The starting design was a nanobody (VHH) that sat against a YqcC-like domain-containing protein from Gammaproteobacteria, holding on mainly through its CDR3 loop. All structures and binding effects described here were predicted by computation rather than measured.

Target sequence: MNKTYKVAAVLMDIEAELRSIGCWDLQAPPPEALRSEQPFAVDTLTFSQWLQFIFIPRMQFLIDQKQPLPNASGIAPMAEESFRGMQLPIKGLITALQTVDALLGSQSS

Starting nanobody: EVQLVESGGGLVKPGGSLRLSCAASGFTLSRYTMAWFRQAPGKEREFVSAILPFGTTNYARSVKGRFTISRDNAKNSLYLQMNSLRAEDTAVYYCAALRDPVGYPDSDAYDYWGQGTLVTVSS

Computed backbone of the complex, before any changes:
Amino acid sequence: MNKTYKVAAVLMDIEAELRSIGCWDLQAPPPEALRSEQPFAVDTLTFSQWLQFIFIPRMQFLIDQKQPLPNASGIAPMAEESFRGMQLPIKGLITALQTVDALLGSQSS
Amino acid sequence: EVQLVESGGGLVKPGGSLRLSCAASGFTLSRYTMAWFRQAPGKEREFVSAILPFGTTNYARSVKGRFTISRDNAKNSLYLQMNSLRAEDTAVYYCAALRDPVGYPDSDAYDYWGQGTLVTVSS
């Protein structure tokens, strides 16, 4: 099973975990919020919104267009920092994010 | 105004070492994915190394074990220690920055670029 297929599968796991903790929004943010010039759109989006509306769609676009995927990823530690103190059951989400970090950072084949 | 300024390039013999620096101004370097790219004459710009906001690093296969990326957040500076240099490492080296917590092998993904510093590895 190739790296692209494995990444696509873990994106589904990330969505499922976001839904299970109540962090999958039914309505998209305004388009202005998605155009933030700040790292990770920190001024306009929550981290879960950044995952849902920026990261997942961008990865899916790269997969669909057969464009190169990232070769380094540090999303899991970002998630750990972003959810600190919220007392949400994020273990499954963090595991899924660690998986995508490892897949994207691997030197395949 | 965002600026990245590379320095530390020069002429070195095969097997030698150089340390490249990239001074950032206009943004906090530690909040960005920082990368080094290089471009040899007549070739496309290619990925060398990246360091992510929380310290994750990656290296092109051709430089892994010889080059080390690092940063000094107090000086807002990025570094590339290049050891065991080879003739094929001859290139202009560029510092780049990206607002995502990921690194891309494609230079088109990066938001900000320095002007480059030349490294020549020759007998």
């Amino acid at each position: 099973m190739n790296k692209t297929y494995k990444v696509a599968a873990v994106l589904m796991d990330i969505e499922a975990e976001l839904r299970s903790i109540g962090c999958w929004d039914l309505q998209a943010p305004p388009p202005e919020a998605l155009r933030s010039e700040q790292p990770f759109a920190v001024d306009t989006l929550t981290f879960s919104q950044w995952l849902q509306f920026i990261f997942i769609p961008r990865m899916q676009f790269l997969i669909d267009q057969k464009q190169p995927l990232p070769n380094a990823s540090g999303i899991a530690p970002m998630a750990e920092e972003s959810f600190r103190g919220m007392q949400l059951p994020i273990k499954g989400l963090i595991t899924a994010l660690q998986t995508v970090d490892a897949l994207l950072g691997s030197q395949s084949s | 105004e965002v600026q990245l300024v590379e320095s530390g390039g020069g002429l070195v013999k095969p097997g030698g070492s150089l340390r490249l620096s990239c001074a950032a101004s206009g943004f906090t370097l530690s909040r960005y994915t920082m990368a080094w790219f290089r471009q040899a004459p007549g070739k496309e710009r290619e990925f060398v190394s990246a360091i992510l906001p929380f310290g994750t690093t990656n290296y092109a296969r051709s430089v892994k074990g010889r080059f080390t990326i690092s940063r000094d957040n107090a000086k807002n500076s990025l570094y590339l220690q290049m050891n065991s240099l080879r003739a094929e490492d001859t290139a202009v080296y560029y510092c780049a920055a990206l607002r995502d917590p990921v690194g891309y092998p494609d230079s088109d993904a990066y938001d900000y670029w320095g002007q480059g510093t030349l490294v020549t590895v020759s007998s």

Residues are numbered sequentially along each chain, not by an antibody scheme. In CDR3, R99 lay along target E37 to F40, D100 formed a salt bridge with target R58, and P101 and V102 rested on mostly hydrophobic surface. The loop continued past target P70 to S73, while F54 in CDR2 covered target P77 and M78. Each candidate was made from the best design so far, called the parent.

## Candidate 1: L52Y, P53Y, P101M

Binder L52 had touched target A72 and S73, and P53 had grazed F40. P101 had rested against target F40 and W50, with a backbone hydrogen bond to G74. The candidate ranked far lower than the parent. No reliable pose emerged, though three larger side chains may have crowded the interface.

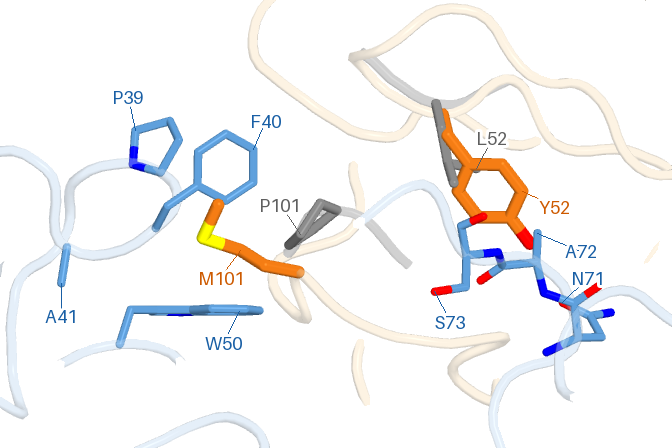
P101M and L52Y laid onto the parent's pose, with old side chains in gray, new ones in orange, and target residues including F40, W50 and A72 in blue. Throughout, dashed lines are the polar contacts of just the one model drawn; a bond that most other predictions lack is treated as absent in the text.

## Candidate 2: N58Q, P101M

P101M, at the contact with target F40 and W50, was now paired with a longer amide at binder N58, which had hydrogen-bonded to target Q107 and the N71 backbone. Predicted affinity was much lower, and the binder could not be placed with confidence. Losing the rigid proline was a suspect shared with the first candidate, but neither isolated it.

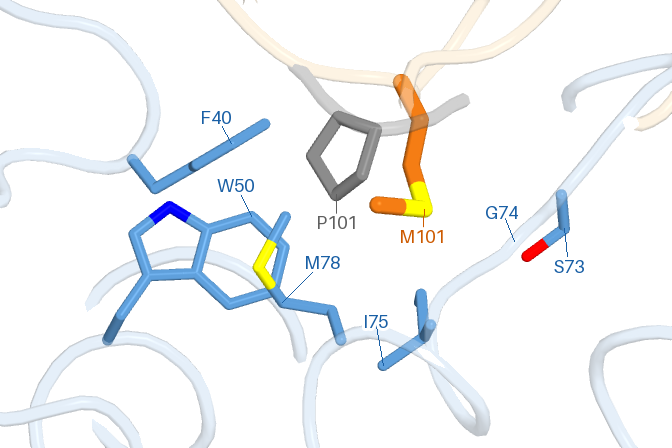
P101M laid onto the parent's pose, near target F40, W50 and G74.

## Candidate 3: V102F, Y104F, P105R

All three original residues had touched target P70. V102 also met target S73 and I75, Y104 met L62, and P105 met N71. Replacing them was predicted to impair binding severely. There was no dependable pose to inspect, but phenylalanine may have been too bulky for the valine's place.

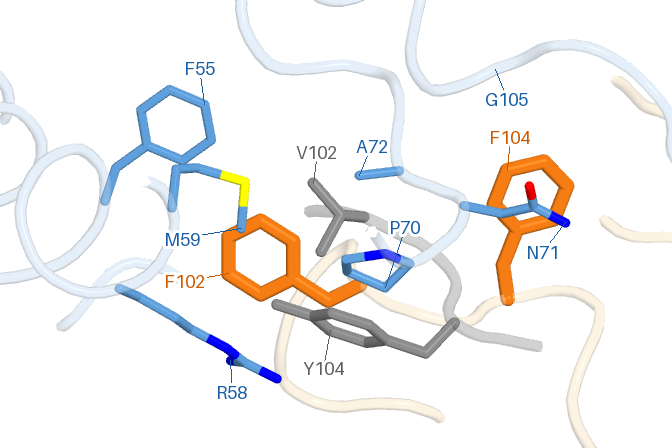
V102F and Y104F with target F55, R58 and P70.

## Candidate 4: L29I, P105R

Binder L29, in CDR1, had no steady contact with the target, while P105 lay against target P70 and N71. This pair was predicted to improve binding greatly, and the candidate became the parent.

The pose shifted. I29 still made no steady contact, but R105 touched target N71 and A72 and formed a backbone-to-backbone hydrogen bond with N71. Binder R99 and D100 gained hydrogen bonds to the target backbone at E37 and F40, respectively, and R31 reached target P39. Binder F47 and L52 lost their contacts with target N71 to S73.

Proline lacks a backbone NH and restricts a loop's shape, so removing it plausibly let CDR3 pair more fully with the target's backbone. An indirect contribution from L29I could not be excluded.

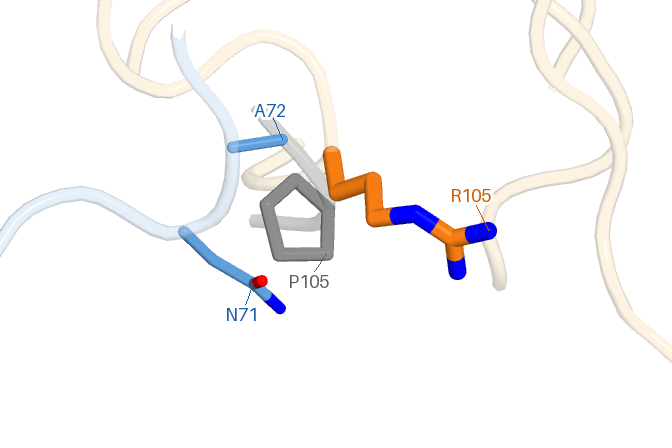
P105R beside target N71 and A72, with the old binder laid onto the new pose.

## Candidate 5: R31I, P53R, Y104I

In the shifted pose, binder R31 touched target P39, and P53 had no steady partner. Y104 lay against target A72 and S73, its backbone hydrogen-bonded to those of N71 and A72. Predicted affinity was higher, and all three substitutions were carried forward into a new parent.

I31 and I104 kept their predecessors' contacts and R53 reached target M78, although binder R99 lost touch with target Q38 and P39. The added M78 contact may have helped, as may a nonpolar isoleucine against the P39 ring, but the credit could not be divided.

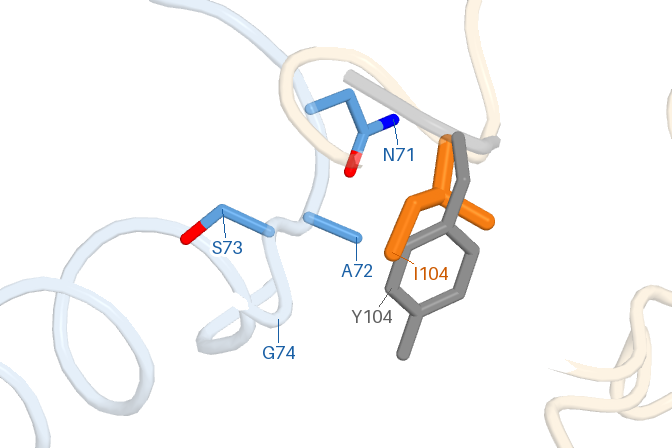
Y104I alongside target N71, A72, S73 and G74.

## Candidate 6: R99Y, D106E

Binder R99 and D106 had each hydrogen-bonded to the target's backbone, at E37 and N71 respectively. With both replaced, the design ranked far lower. It had no trustworthy pose. Hydrogen bonds depend on reach and angle, so a stiff ring or even one extra methylene could have disrupted them.

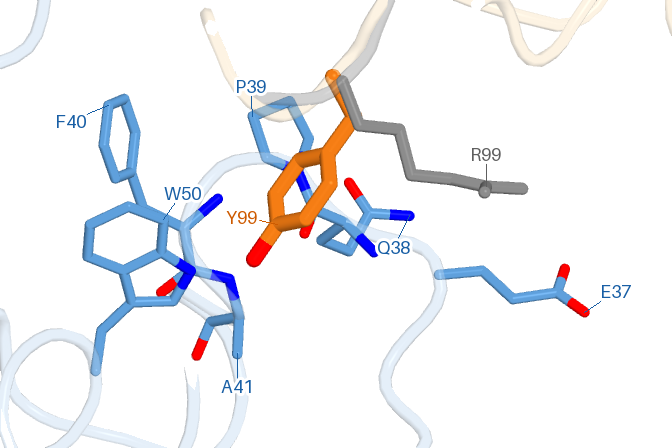
R99Y laid onto the parent's pose, near target E37, Q38, P39 and F40.

## Candidate 7: I31M, R53Y, D106T

Binder I31 had touched target P39, R53 had touched M78, and D106 had bonded to the N71 backbone. The substitutions were predicted to impair binding. M31 and Y53 kept the same partners, but T106 only brushed target N71. The lost hydrogen bond was a plausible cause, and a salt bridge gained between binder D100 and target R58 did not make up the difference.

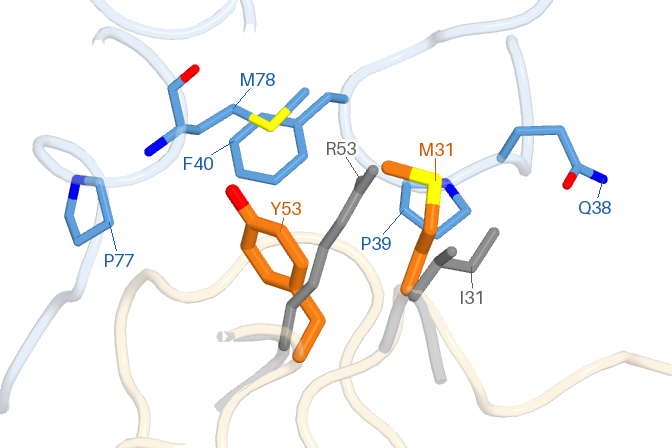
I31M and R53Y with target P39, F40 and M78.

## Candidate 8: D100M, V102I, R105Y

In the parent, D100 hydrogen-bonded to target W50 and the F40 backbone, V102 nestled among target F55, P70 and I75, and R105 paired with the N71 backbone. Predicted affinity fell sharply, and the complex was left uncertain. Methionine cannot reproduce aspartate's hydrogen bonds, which offered one explanation, though the other substitutions may also have mattered.

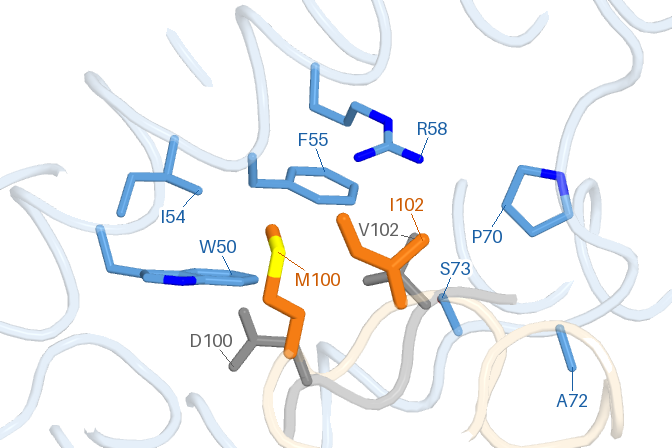
V102I and D100M among target W50, F55, R58 and P70.

## Candidate 9: R99N, P101L, V102F

Binder R99 had held the target's E37 backbone, P101 had met F40 and G74, and V102 had sat against F55, P70 and I75. The candidate ranked much lower.

It adopted a different pose, with N99 at target P70, L101 against W50, F55, R58 and P70, and F102 against F40 and S73. The larger hydrophobic residues apparently could not settle where proline and valine had fitted.

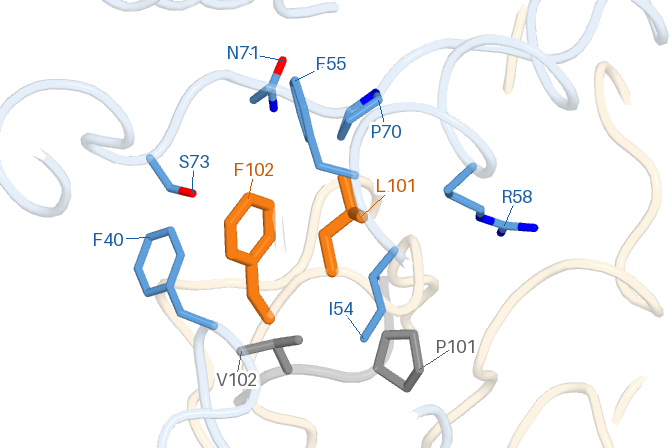
P101L and V102F near target F40, F55 and P70, with the old binder laid onto the new pose.

## Candidate 10: I104L, R105Y, D106Y

Binder residues 104 to 106 had run along target N71 to S73, each hydrogen-bonding to the N71 backbone. Changing the whole stretch was predicted to impair binding greatly. No clear binding mode remained. Two adjacent tyrosines may have been hard to accommodate where the chains ran so close.

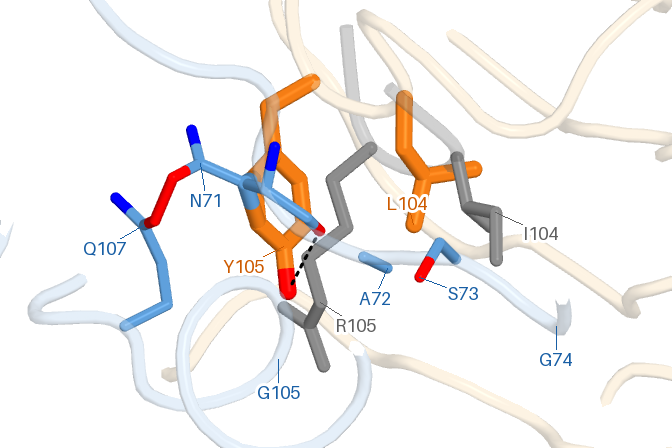
R105Y and I104L beside target N71, A72 and S73.

## Candidate 11: I104D, R105T

Binder I104 had covered target A72 and S73, and R105 had covered N71 and A72, both making backbone hydrogen bonds. The result was a far lower predicted affinity, without a convincing pose. Even backbone pairing may depend on side chains, and these shorter, polar ones could have reduced packing or altered the loop's shape.

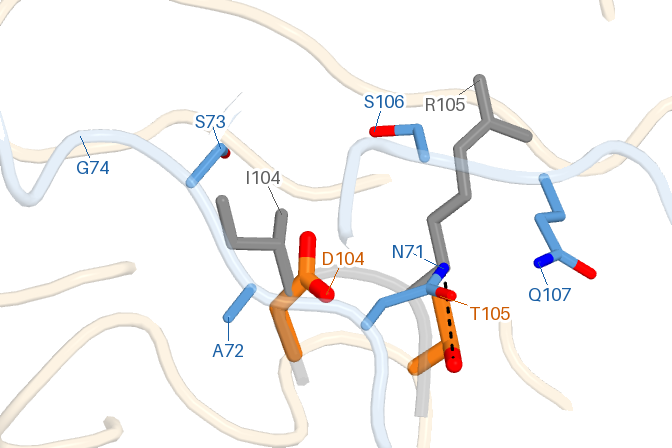
I104D and R105T with target N71, A72, S73 and G74.

## Candidate 12: R53P, R105E, S107E

Binder R53 had touched target M78, and R105 had lain along N71 and A72, while binder S107 had no steady contact. This candidate ranked lower than the parent.

P53 still met target M78, E105 retained the backbone bond and packing, and E107 remained unengaged. Binder F54 lost target P77, while R99 gained P39. These small changes did not clearly explain the decline, but they showed that the backbone bond at position 105 could form without arginine.

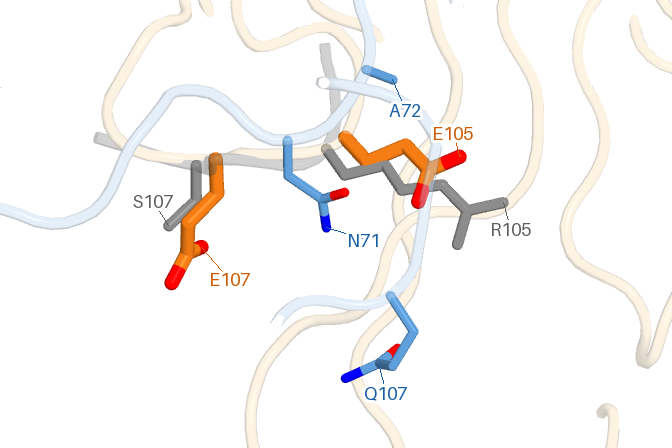
R105E and S107E with target N71, A72 and Q107.

## Candidate 13: R99Y, P101H

Aromatic rings replaced binder R99, which had bonded to target E37, and P101, which had contacted F40 and G74. Together they were predicted to impair binding heavily, and the binder's placement was unresolved. Poor fit around target F40 was possible, although neither substitution was tested alone.

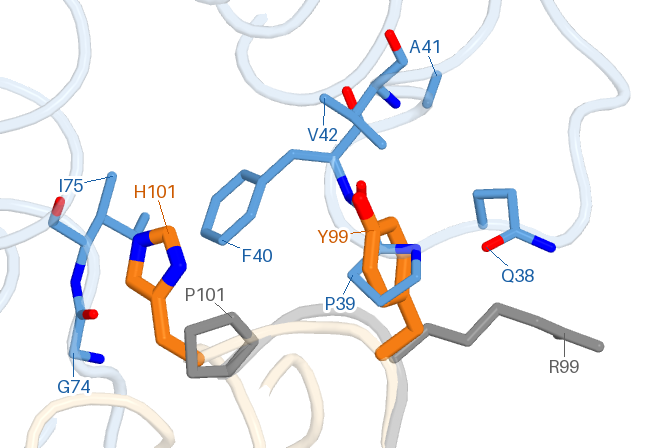
P101H and R99Y laid onto the parent's pose, near target P39, F40 and G74.

## Candidate 14: R53Y, D100Y, V102Q

Binder R53 had met target M78, D100 had bonded to F40 and W50, and V102 had occupied the patch formed by F55, P70 and I75. Predicted affinity dropped steeply. With no reliable structure, the likely reasons were chemical: a bulky ring replaced a compact hydrogen-bond acceptor, and a polar amide took a hydrophobic position.

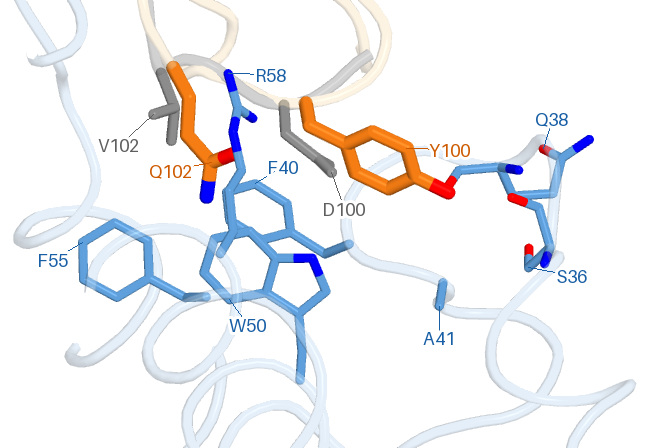
V102Q and D100Y laid onto the parent's pose, among target F40, W50, F55 and R58.

## Candidate 15: F54M, P101E

Binder F54 had spanned target P77, M78 and E81, while P101 sat against F40 and G74. The pair ranked far below the parent.

M54 kept target P77 and E81 but lost M78. E101 preserved the proline's contacts, yet neighboring D100 lost its bond to target W50. Binder R99 gained contacts with target S36 and P39. Reduced aromatic coverage and a second negative charge beside D100 may both have been costly.

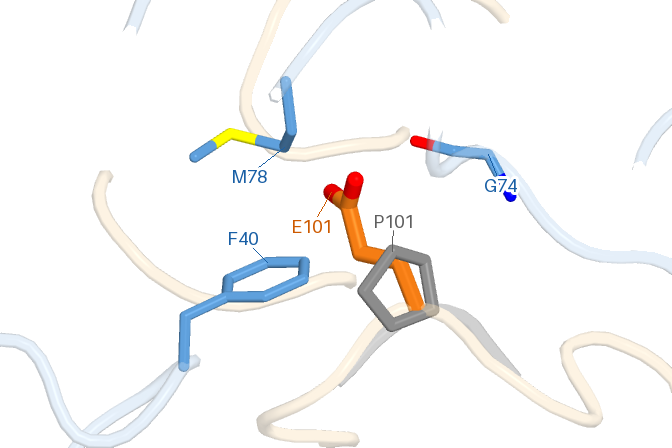
P101E with target F40, G74 and M78.

## Candidate 16: F54K, R99N, I104Q

Three parts of the interface changed at once: binder F54 on target P77, M78 and E81, R99 on E37, and I104 along N71 to S73. Predicted affinity was far lower, and no pose could be assigned with confidence. Exchanging two hydrophobic side chains for polar ones may have weakened packing, while asparagine lacked arginine's reach.

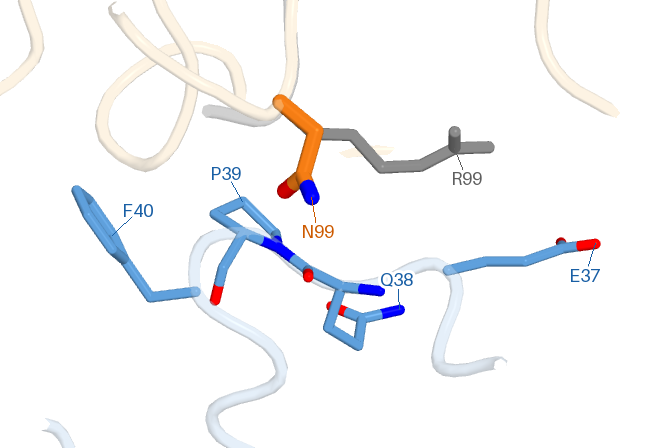
R99N laid onto the parent's pose, beside target E37, Q38, P39 and F40.

## Candidate 17: R53P, I104Y, R105P

These substitutions restored three starting residues, replacing binder R53 at target M78 and the I104 and R105 pair along target N71 to S73. The reversal was predicted to impair binding greatly.

P53 now touched target F40, Y104 touched P70, and P105 touched P70 and N71. The backbone bonds from binder positions 104 and 105 vanished, as did the bonds from D106 to target N71 and from D100 to W50. This supported, without isolating it, the idea that proline at 105 obstructed backbone pairing.

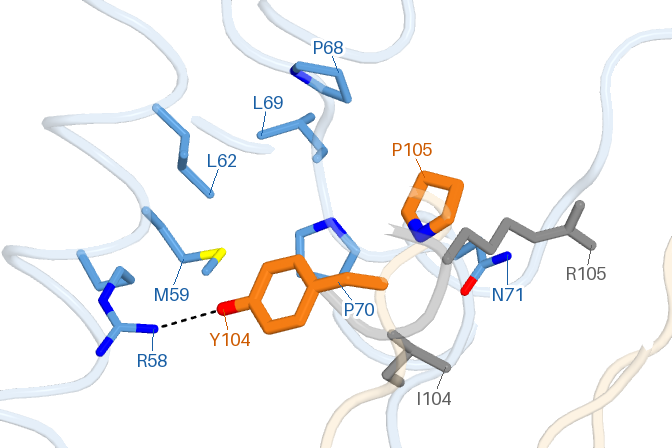
I104Y and R105P near target L62, P70 and N71, with the old binder laid onto the new pose.

## The best design and what the target favors

Candidate 5 was the best overall, carrying L29I, R31I, P53R, Y104I and P105R. It ranked far higher than the starting nanobody, and its interface was predicted with confidence.

Final nanobody: EVQLVESGGGLVKPGGSLRLSCAASGFTISIYTMAWFRQAPGKEREFVSAILRFGTTNYARSVKGRFTISRDNAKNSLYLQMNSLRAEDTAVYYCAALRDPVGIRDSDAYDYWGQGTLVTVSS

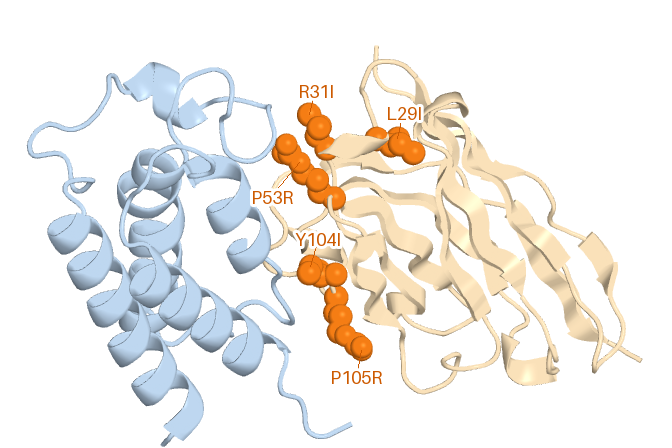
The final complex, with the target in pale blue, the binder in pale orange, and side chains that differ from the start as orange spheres.

The predictions favored a CDR3 whose backbone at positions 103 to 105 paired with target N71 and A72, reinforced by a hydrogen bond from D106. Isoleucine at 104 and arginine at 105 were the best combination seen. Earlier in the loop, they favored a long hydrogen-bond donor, R99, at target E37 and a short acceptor, D100, at F40 and W50. Compact nonpolar residues completed the core, with P101 against target F40 and G74, and V102 against F55, P70 and I75.

Around that core, the preferred design placed I31 and Y32 on target P39, R53 on M78, and aromatic F54 across P77, M78 and E81. Because substitutions always came in groups, these individual preferences remained inferences. Within that limit, the predictions argued against proline at binder position 105, short polar replacements at 104 and 105 together, added bulk at 100 to 102, and giving up F54, R99 or D106.